Scientist: The target is a calcium-binding protein: MAYSTSNPPVLITQGIAGFRIWKYESVDAATLVRVSGYFTNGWQLGMRANDIVFVTDTDSSNGTTIHTVNSASSSGVDLTDGLAVGTTDTD

The starting binder is a nanobody, numbered sequentially along its chain: EVQLVESGGGVVQPGGSLRLSCAASGSIDSINATAWYRQAPGKQRELVALIDEKGYTDSADSVKGRFTISRVNAKDTVYLQMNSLRPEDTALYYCYMLILSSGTYYHYWGQGTLVTVSS

Predicted structure:
Amino acid sequence: MAYSTSNPPVLITQGIAGFRIWKYESVDAATLVRVSGYFTNGWQLGMRANDIVFVTDTDSSNGTTIHTVNSASSSGVDLTDGLAVGTTDTD
Amino acid sequence: EVQLVESGGGVVQPGGSLRLSCAASGSIDSINATAWYRQAPGKQRELVALIDEKGYTDSADSVKGRFTISRVNAKDTVYLQMNSLRPEDTALYYCYMLILSSGTYYHYWGQGTLVTVSS
């Protein structure tokens, strides 16, 4: 499903020194999740610029990408394009 | 204030083609993303294909090479060209748009159009 406030990004750190790491799992591709405005309540949840977000796409090989919050305000949250976590397992 | 209308669903034989369309109307400042989702009976709704405001496209692995999302002339209409259809593509197909309206982002959904692929 597209973003719902009932499946929010989840803070996985205590937010020490103003730094936060978030986890978000969805059937949505990271290419949709990173579009500005996708997290409609991200600011209210506490997302801020320079936070780290791990995005896992649960219906396409379970790929995970790592993003920085590029900008955040009460009007929207935008993620960077992201860095794919490698899925190759050679051993 | 924003409404999405899908069309183009129907019954086709395996190997056939359909073109779905989705038109948006209402109070729209910008469309930041458009996507097609599908939901087969007893399955979770899954993302099929997307196109963003810059024209970047992506699609689910299961439909790569067979389905193409596109936007024509106006930003408000998006198409899904479905080729080489298989029985497993049978589902209710939903149009989705991420829309900026009056300074606020919203997720909008159509009511769905049924695609049946049967031999």

Colleague: Every structure and outcome here is computed, with nothing measured in an assay.

Scientist: Binder Asn32 hydrogen-bonds to the target's Ser36 backbone, and binder Tyr105 rests against target Ser36, Gly37 and Ser75. Is predicted binding better after Asn32Asp + Tyr105Lys, or not?

Colleague: It's far worse. No reliable bound arrangement emerges. New charges may suit this uncharged patch poorly, but the two effects can't be separated.

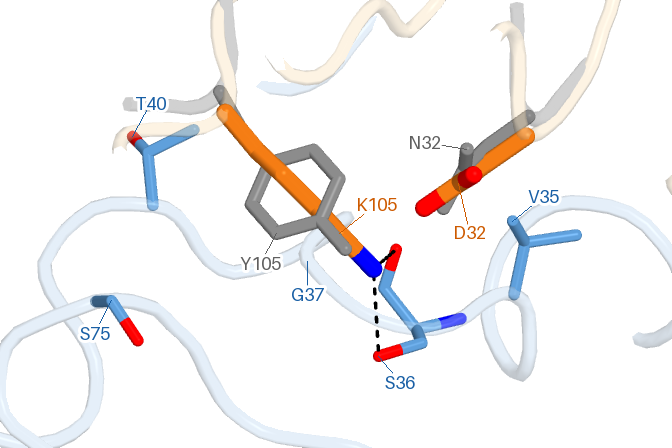
Asn32Asp + Tyr105Lys, with old side chains gray, new ones orange, and target Val35, Ser36, Gly37, Thr40 and Ser75 blue. The close-ups each come from a single predicted structure, whose polar contacts are dashed; a bond that most other predictions lack is treated as absent in the text.

Scientist: Binder Ala33 touches target Val35. Is the Ala33Tyr variant an improvement?

Colleague: No, it's a predicted step backward. Tyrosine keeps Val35 and reaches target Leu32, but binder Leu50 loses target Thr31 and Leu32, and binder Tyr37 loses its hydrogen bond to target Asp28. The ring probably crowds its neighbours.

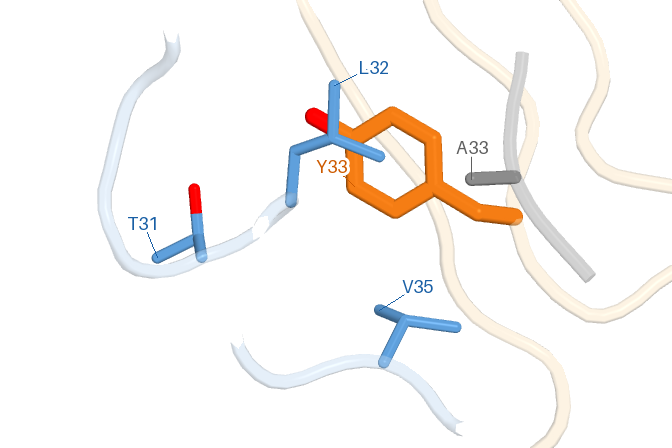
Ala33Tyr beside target Thr31, Leu32 and Val35.

Scientist: Binder Asp52 only grazes target Val35, while Tyr105 covers the target's Ser36, Gly37 and Ser75. Would Asp52Leu + Tyr105Leu be expected to raise or lower binding?

Colleague: Lower it, and sharply. The binder finds no convincing placement, so contacts can't show which mutation is responsible.

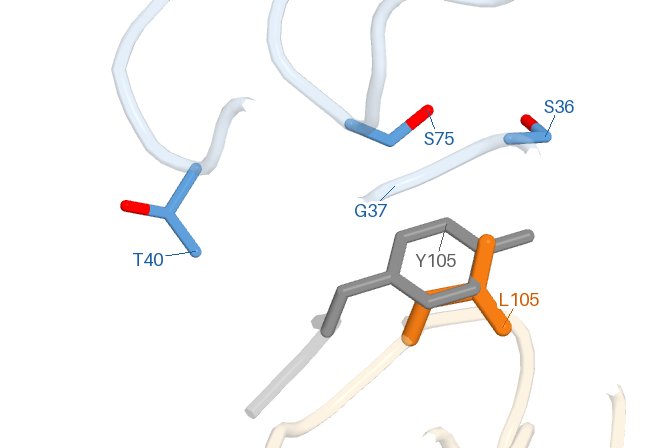
Tyr105Leu beside target Ser36, Gly37, Thr40 and Ser75.

Scientist: Binder Leu98, in the CDR3 loop, sits against target Val35, Gly37 and Tyr38. Tell me whether Leu98His gains or loses affinity.

Colleague: It loses a great deal of predicted affinity, and the complex becomes uncertain. A polar ring probably fits badly where an aliphatic side chain nestled.

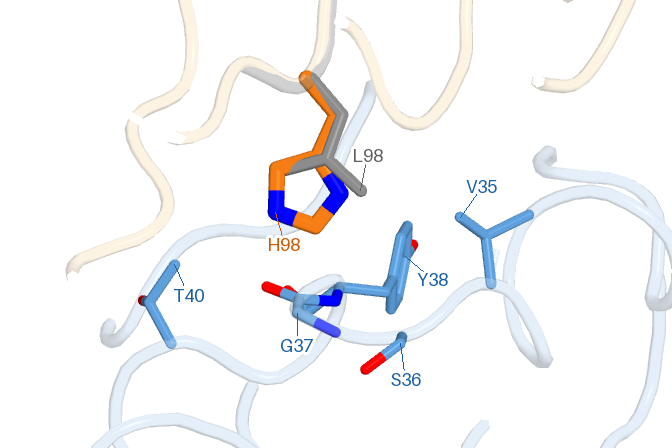
Leu98His laid onto the earlier design's pose, near target Val35, Gly37 and Tyr38.

Scientist: Binder Thr104 makes no lasting target contact. Is binding better after Thr104Asp?

Colleague: Not better; it's predicted to be about unchanged. Aspartate doesn't engage the target either, so threonine stays.

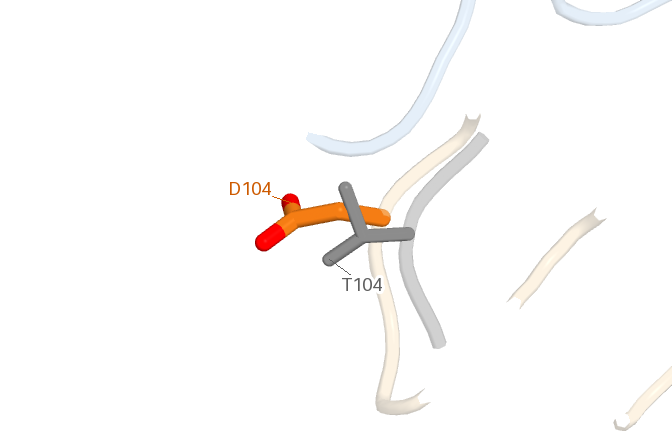
Thr104Asp, with no target residue close enough to draw.

Scientist: Binder Glu53 has no steady partner on the target, while Leu98 meets target Val35, Gly37 and Tyr38. Is Glu53Arg + Leu98Ile an improvement?

Colleague: Yes, a large predicted improvement, and this becomes the working design. Arg53 has no steady partner either, and Ile98 keeps Gly37 and Tyr38. Binder Asn32 gains target Val35, binder Leu47 gains target Leu32, and binder His107 trades contact with target Tyr3 for a hydrogen bond to Gly37's backbone. Isoleucine's branching may help its neighbours settle, but neither mutation can take sole credit.

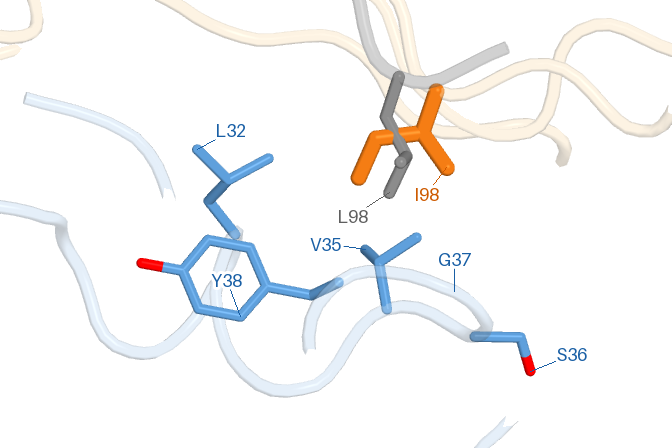
Leu98Ile among target Leu32, Val35, Gly37 and Tyr38.

Scientist: Binder Asp29 lies off the interface. Would Asp29Leu be expected to raise or lower binding?

Colleague: Neither, most likely. Leucine finds no target surface to bury against, and it isn't kept.

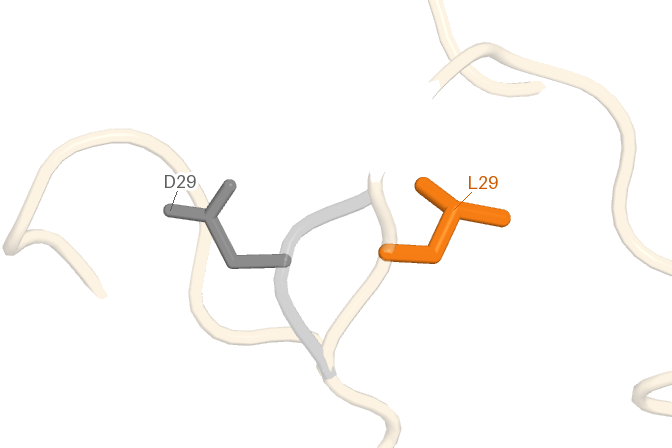
Asp29Leu, with no target residue near enough to show.

Scientist: Binder Tyr105 now lies against target Ser36 and Gly37. Does Tyr105Leu alone gain or lose affinity?

Colleague: It loses predicted affinity. Leucine touches only Gly37, and binder Asn32 slips off target Val35. Its forked shape may cover this stretch less well than a ring.

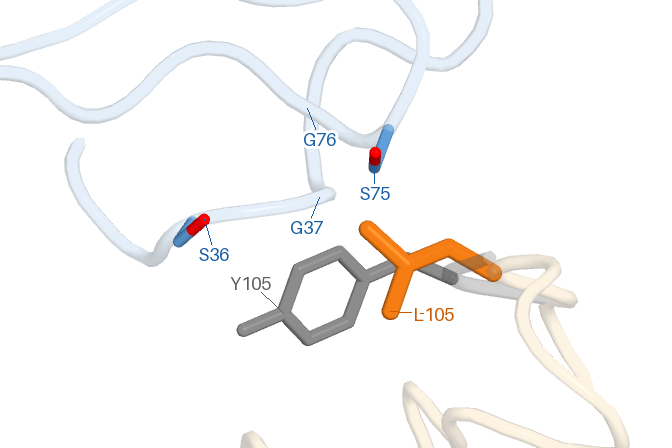
Tyr105Leu near target Ser36, Gly37, Ser75 and Gly76.

Scientist: Binder His107 hydrogen-bonds to the backbone of target Gly37 and Tyr38, and leans on Tyr38 and Thr40. Is binding better after His107Tyr?

Colleague: No, it's predicted to be far worse. Tyrosine contacts Gly37 and Thr40 but loses both the bond and the packing with Tyr38. Binder Glu46 also nears the like-charged target Asp59. Binder Tyr105 gains a hydrogen bond to target Ser36 and contact with Ser75, apparently too little to replace histidine's compact fit.

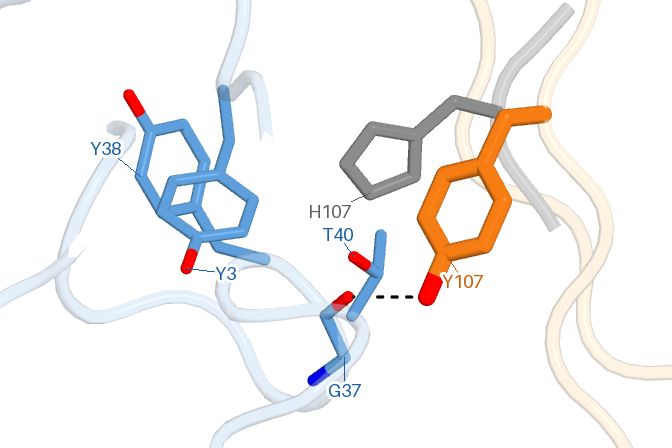
His107Tyr beside target Tyr3, Gly37, Tyr38 and Thr40.

Scientist: Binder Ile98 contacts target Gly37 and Tyr38. Is Ile98Phe an improvement over the working design?

Colleague: No, it's a big step backward in the predictions, with no dependable bound structure. Phenylalanine is hydrophobic too, so its size or shape is the likely problem.

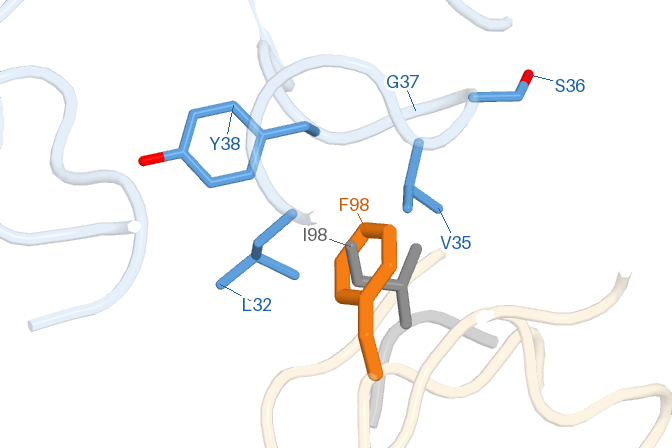
Ile98Phe among target Leu32, Val35, Gly37 and Tyr38.

Scientist: Binder Asn32 touches target Val35 and bonds to Ser36's backbone. Would Asn32Asp alone be expected to raise or lower binding?

Colleague: Neither; it would likely leave binding unchanged. Aspartate merely brushes both residues, suggesting that the hydrogen bond is dispensable. Asparagine stays.

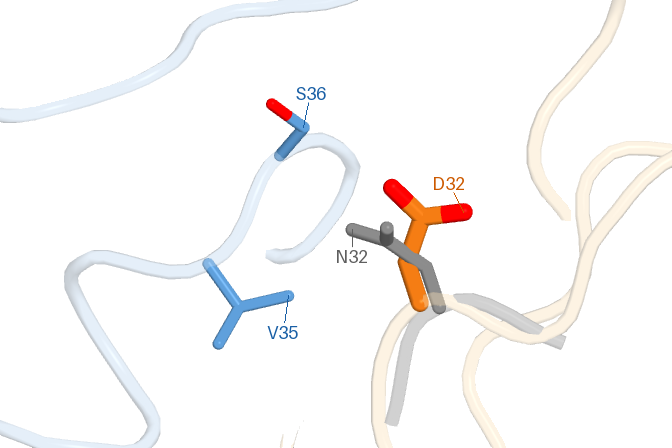
Asn32Asp beside target Val35 and Ser36.

Scientist: Back to binder Tyr105, against target Ser36 and Gly37. Tell me whether Tyr105Phe gains or loses affinity.

Colleague: Neither; computed affinity is about the same, and tyrosine stays. Phenylalanine holds both contacts, though binder Asn32 loses target Val35. The hydroxyl seems to add little.

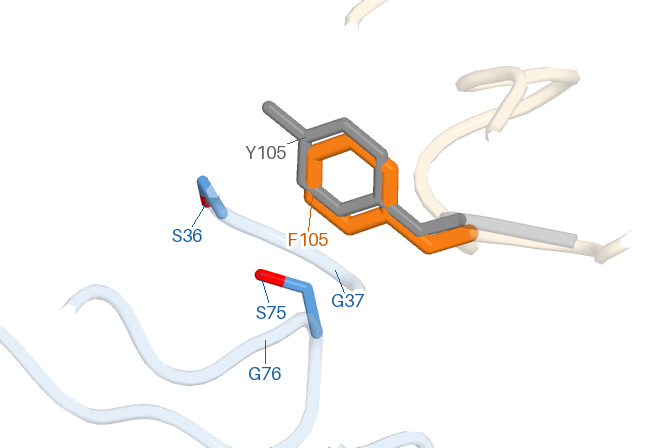
Tyr105Phe near target Ser36, Gly37, Ser75 and Gly76.

Scientist: Binder Arg53 has no stable contact, and Ile98 meets target Gly37 and Tyr38. Is binding better after Arg53Lys + Ile98Leu, or not?

Colleague: It's predicted to be worse. Lys53 remains unengaged. Leu98 regains target Val35, and binder Tyr105 and His107 regain target Ser75 and Tyr3. However, binder Asn32, Tyr37 and Leu47 lose target Val35, Ala2 and Leu32, respectively. That suggests isoleucine seats the wider interface better, though position 53 could contribute.

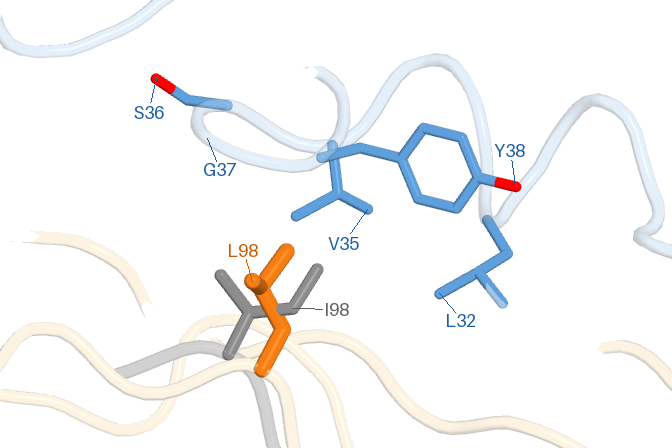
Ile98Leu among target Leu32, Val35, Gly37 and Tyr38.

Scientist: Binder Asn32 still meets target Val35 and the Ser36 backbone. Is the Asn32Tyr variant an improvement?

Colleague: No, it's predicted to be on par, and isn't kept. Tyrosine lies against Ser36 without the hydrogen bond, while binder Ile98 gains target Val35 and binder Tyr105 gains target Ser75. Position 32 appears tolerant.

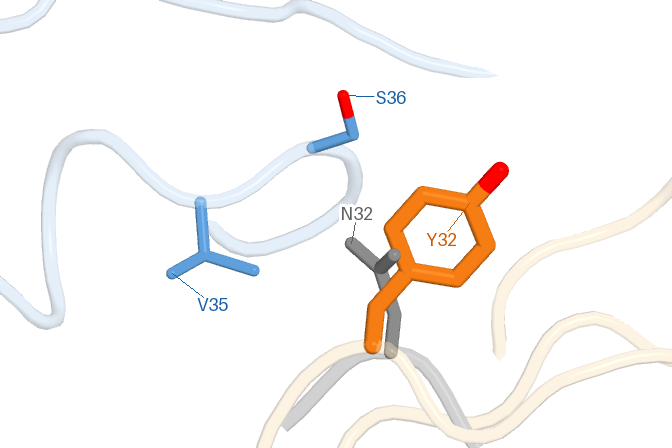
Asn32Tyr beside target Val35 and Ser36.

Scientist: With binder Tyr105 resting on target Ser36 and Gly37, would Tyr105Pro be expected to raise or lower binding?

Colleague: Raise it, most likely, and proline joins the working design. It touches target Gly37 and Ser75. Binder Leu100 now meets Ser75 too, and binder Gly103 hydrogen-bonds to that serine through its own backbone. Target Val35 gains binder Ile98 and loses Asn32. Proline's restricted backbone may shape CDR3 so that more of the loop reaches the target.

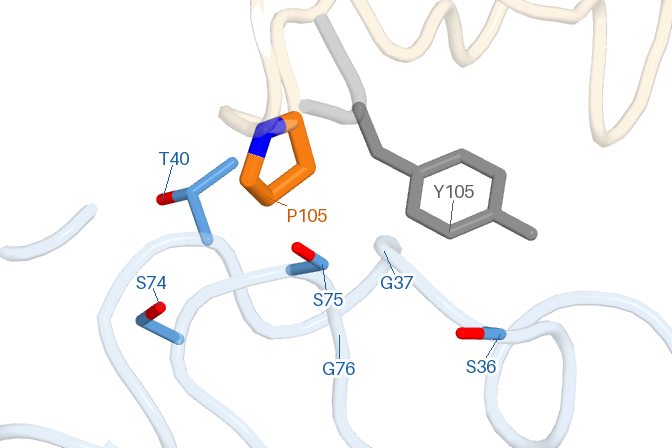
Tyr105Pro near target Ser36, Gly37, Ser74 and Ser75.

Scientist: Binder Ile98 now spans target Val35, Gly37 and Tyr38. Does Ile98Val gain or lose affinity?

Colleague: It loses modelled affinity. Valine retains only Gly37. Being one carbon smaller, it probably underfills the site.

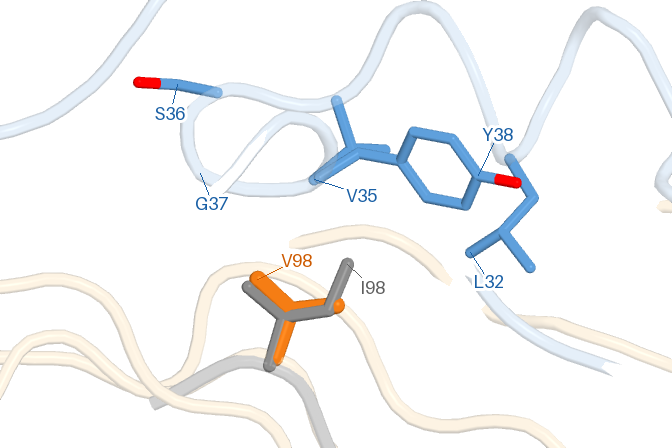
Ile98Val among target Leu32, Val35, Gly37 and Tyr38.

Scientist: Binder Tyr96 presses against target Ala2 and Leu32. Is binding better after Tyr96Trp?

Colleague: Better, yes, by prediction, and the mutation is carried forward. Tryptophan keeps both contacts and adds target Tyr38. Its broader ring system probably buries more of this hydrophobic patch.

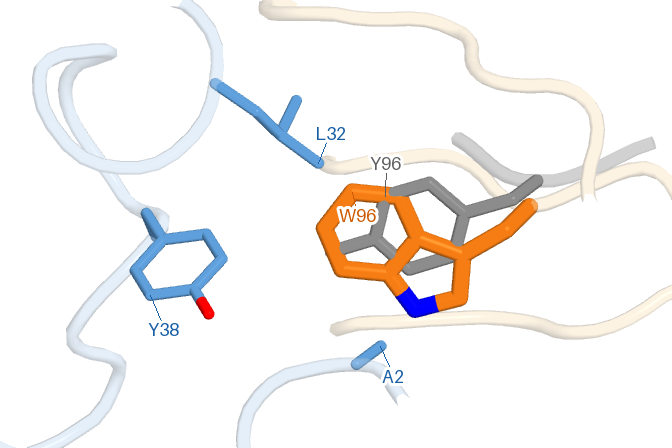
Tyr96Trp beside target Ala2, Leu32 and Tyr38.

Scientist: Binder Tyr56 touches Thr31 in a target helix. Is Tyr56Phe an improvement over the working design?

Colleague: No, the prediction puts it on par, so tyrosine stays. Phenylalanine makes the same contact, which apparently needs no hydroxyl.

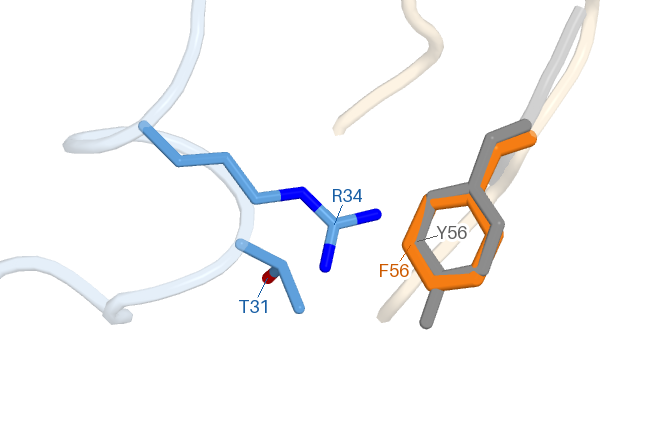
Tyr56Phe beside target Thr31 and Arg34.

Scientist: Which design is best overall?

Colleague: The one carrying Glu53Arg + Tyr96Trp + Leu98Ile + Tyr105Pro, predicted to bind far better than the start, with a confidently modelled interface: EVQLVESGGGVVQPGGSLRLSCAASGSIDSINATAWYRQAPGKQRELVALIDRKGYTDSADSVKGRFTISRVNAKDTVYLQMNSLRPEDTALYYCWMIILSSGTPYHYWGQGTLVTVSS

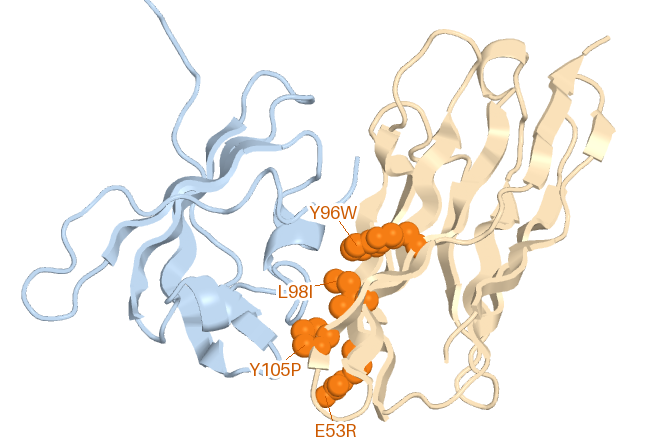
The final complex, with the target pale blue, the binder pale orange and side chains that differ from the start as orange spheres.

Scientist: What does this target want from a binder?

Colleague: The predictions favor a CDR3 closely fitted around target Gly37 and Tyr38. On the binder, that means a broad aromatic tryptophan at 96, a medium-sized, branched isoleucine at 98, and histidine at 107 bonding to the target's backbone. At 105, proline does best, apparently by bringing the loop onto target Ser75. Binder Tyr37 and Asp58 supply hydrogen bonds to target Asp28 and Thr31, and binder Leu47 and Leu50 cover target Leu32, though no variant changes those four.

Binder positions 29, 32, 56 and 104 tolerate the substitutions tried, and Arg53's own contribution is unresolved. The predictions argue against a bulky ring at 33, leucine at 105, tyrosine at 107, and either rings or the smaller valine at 98.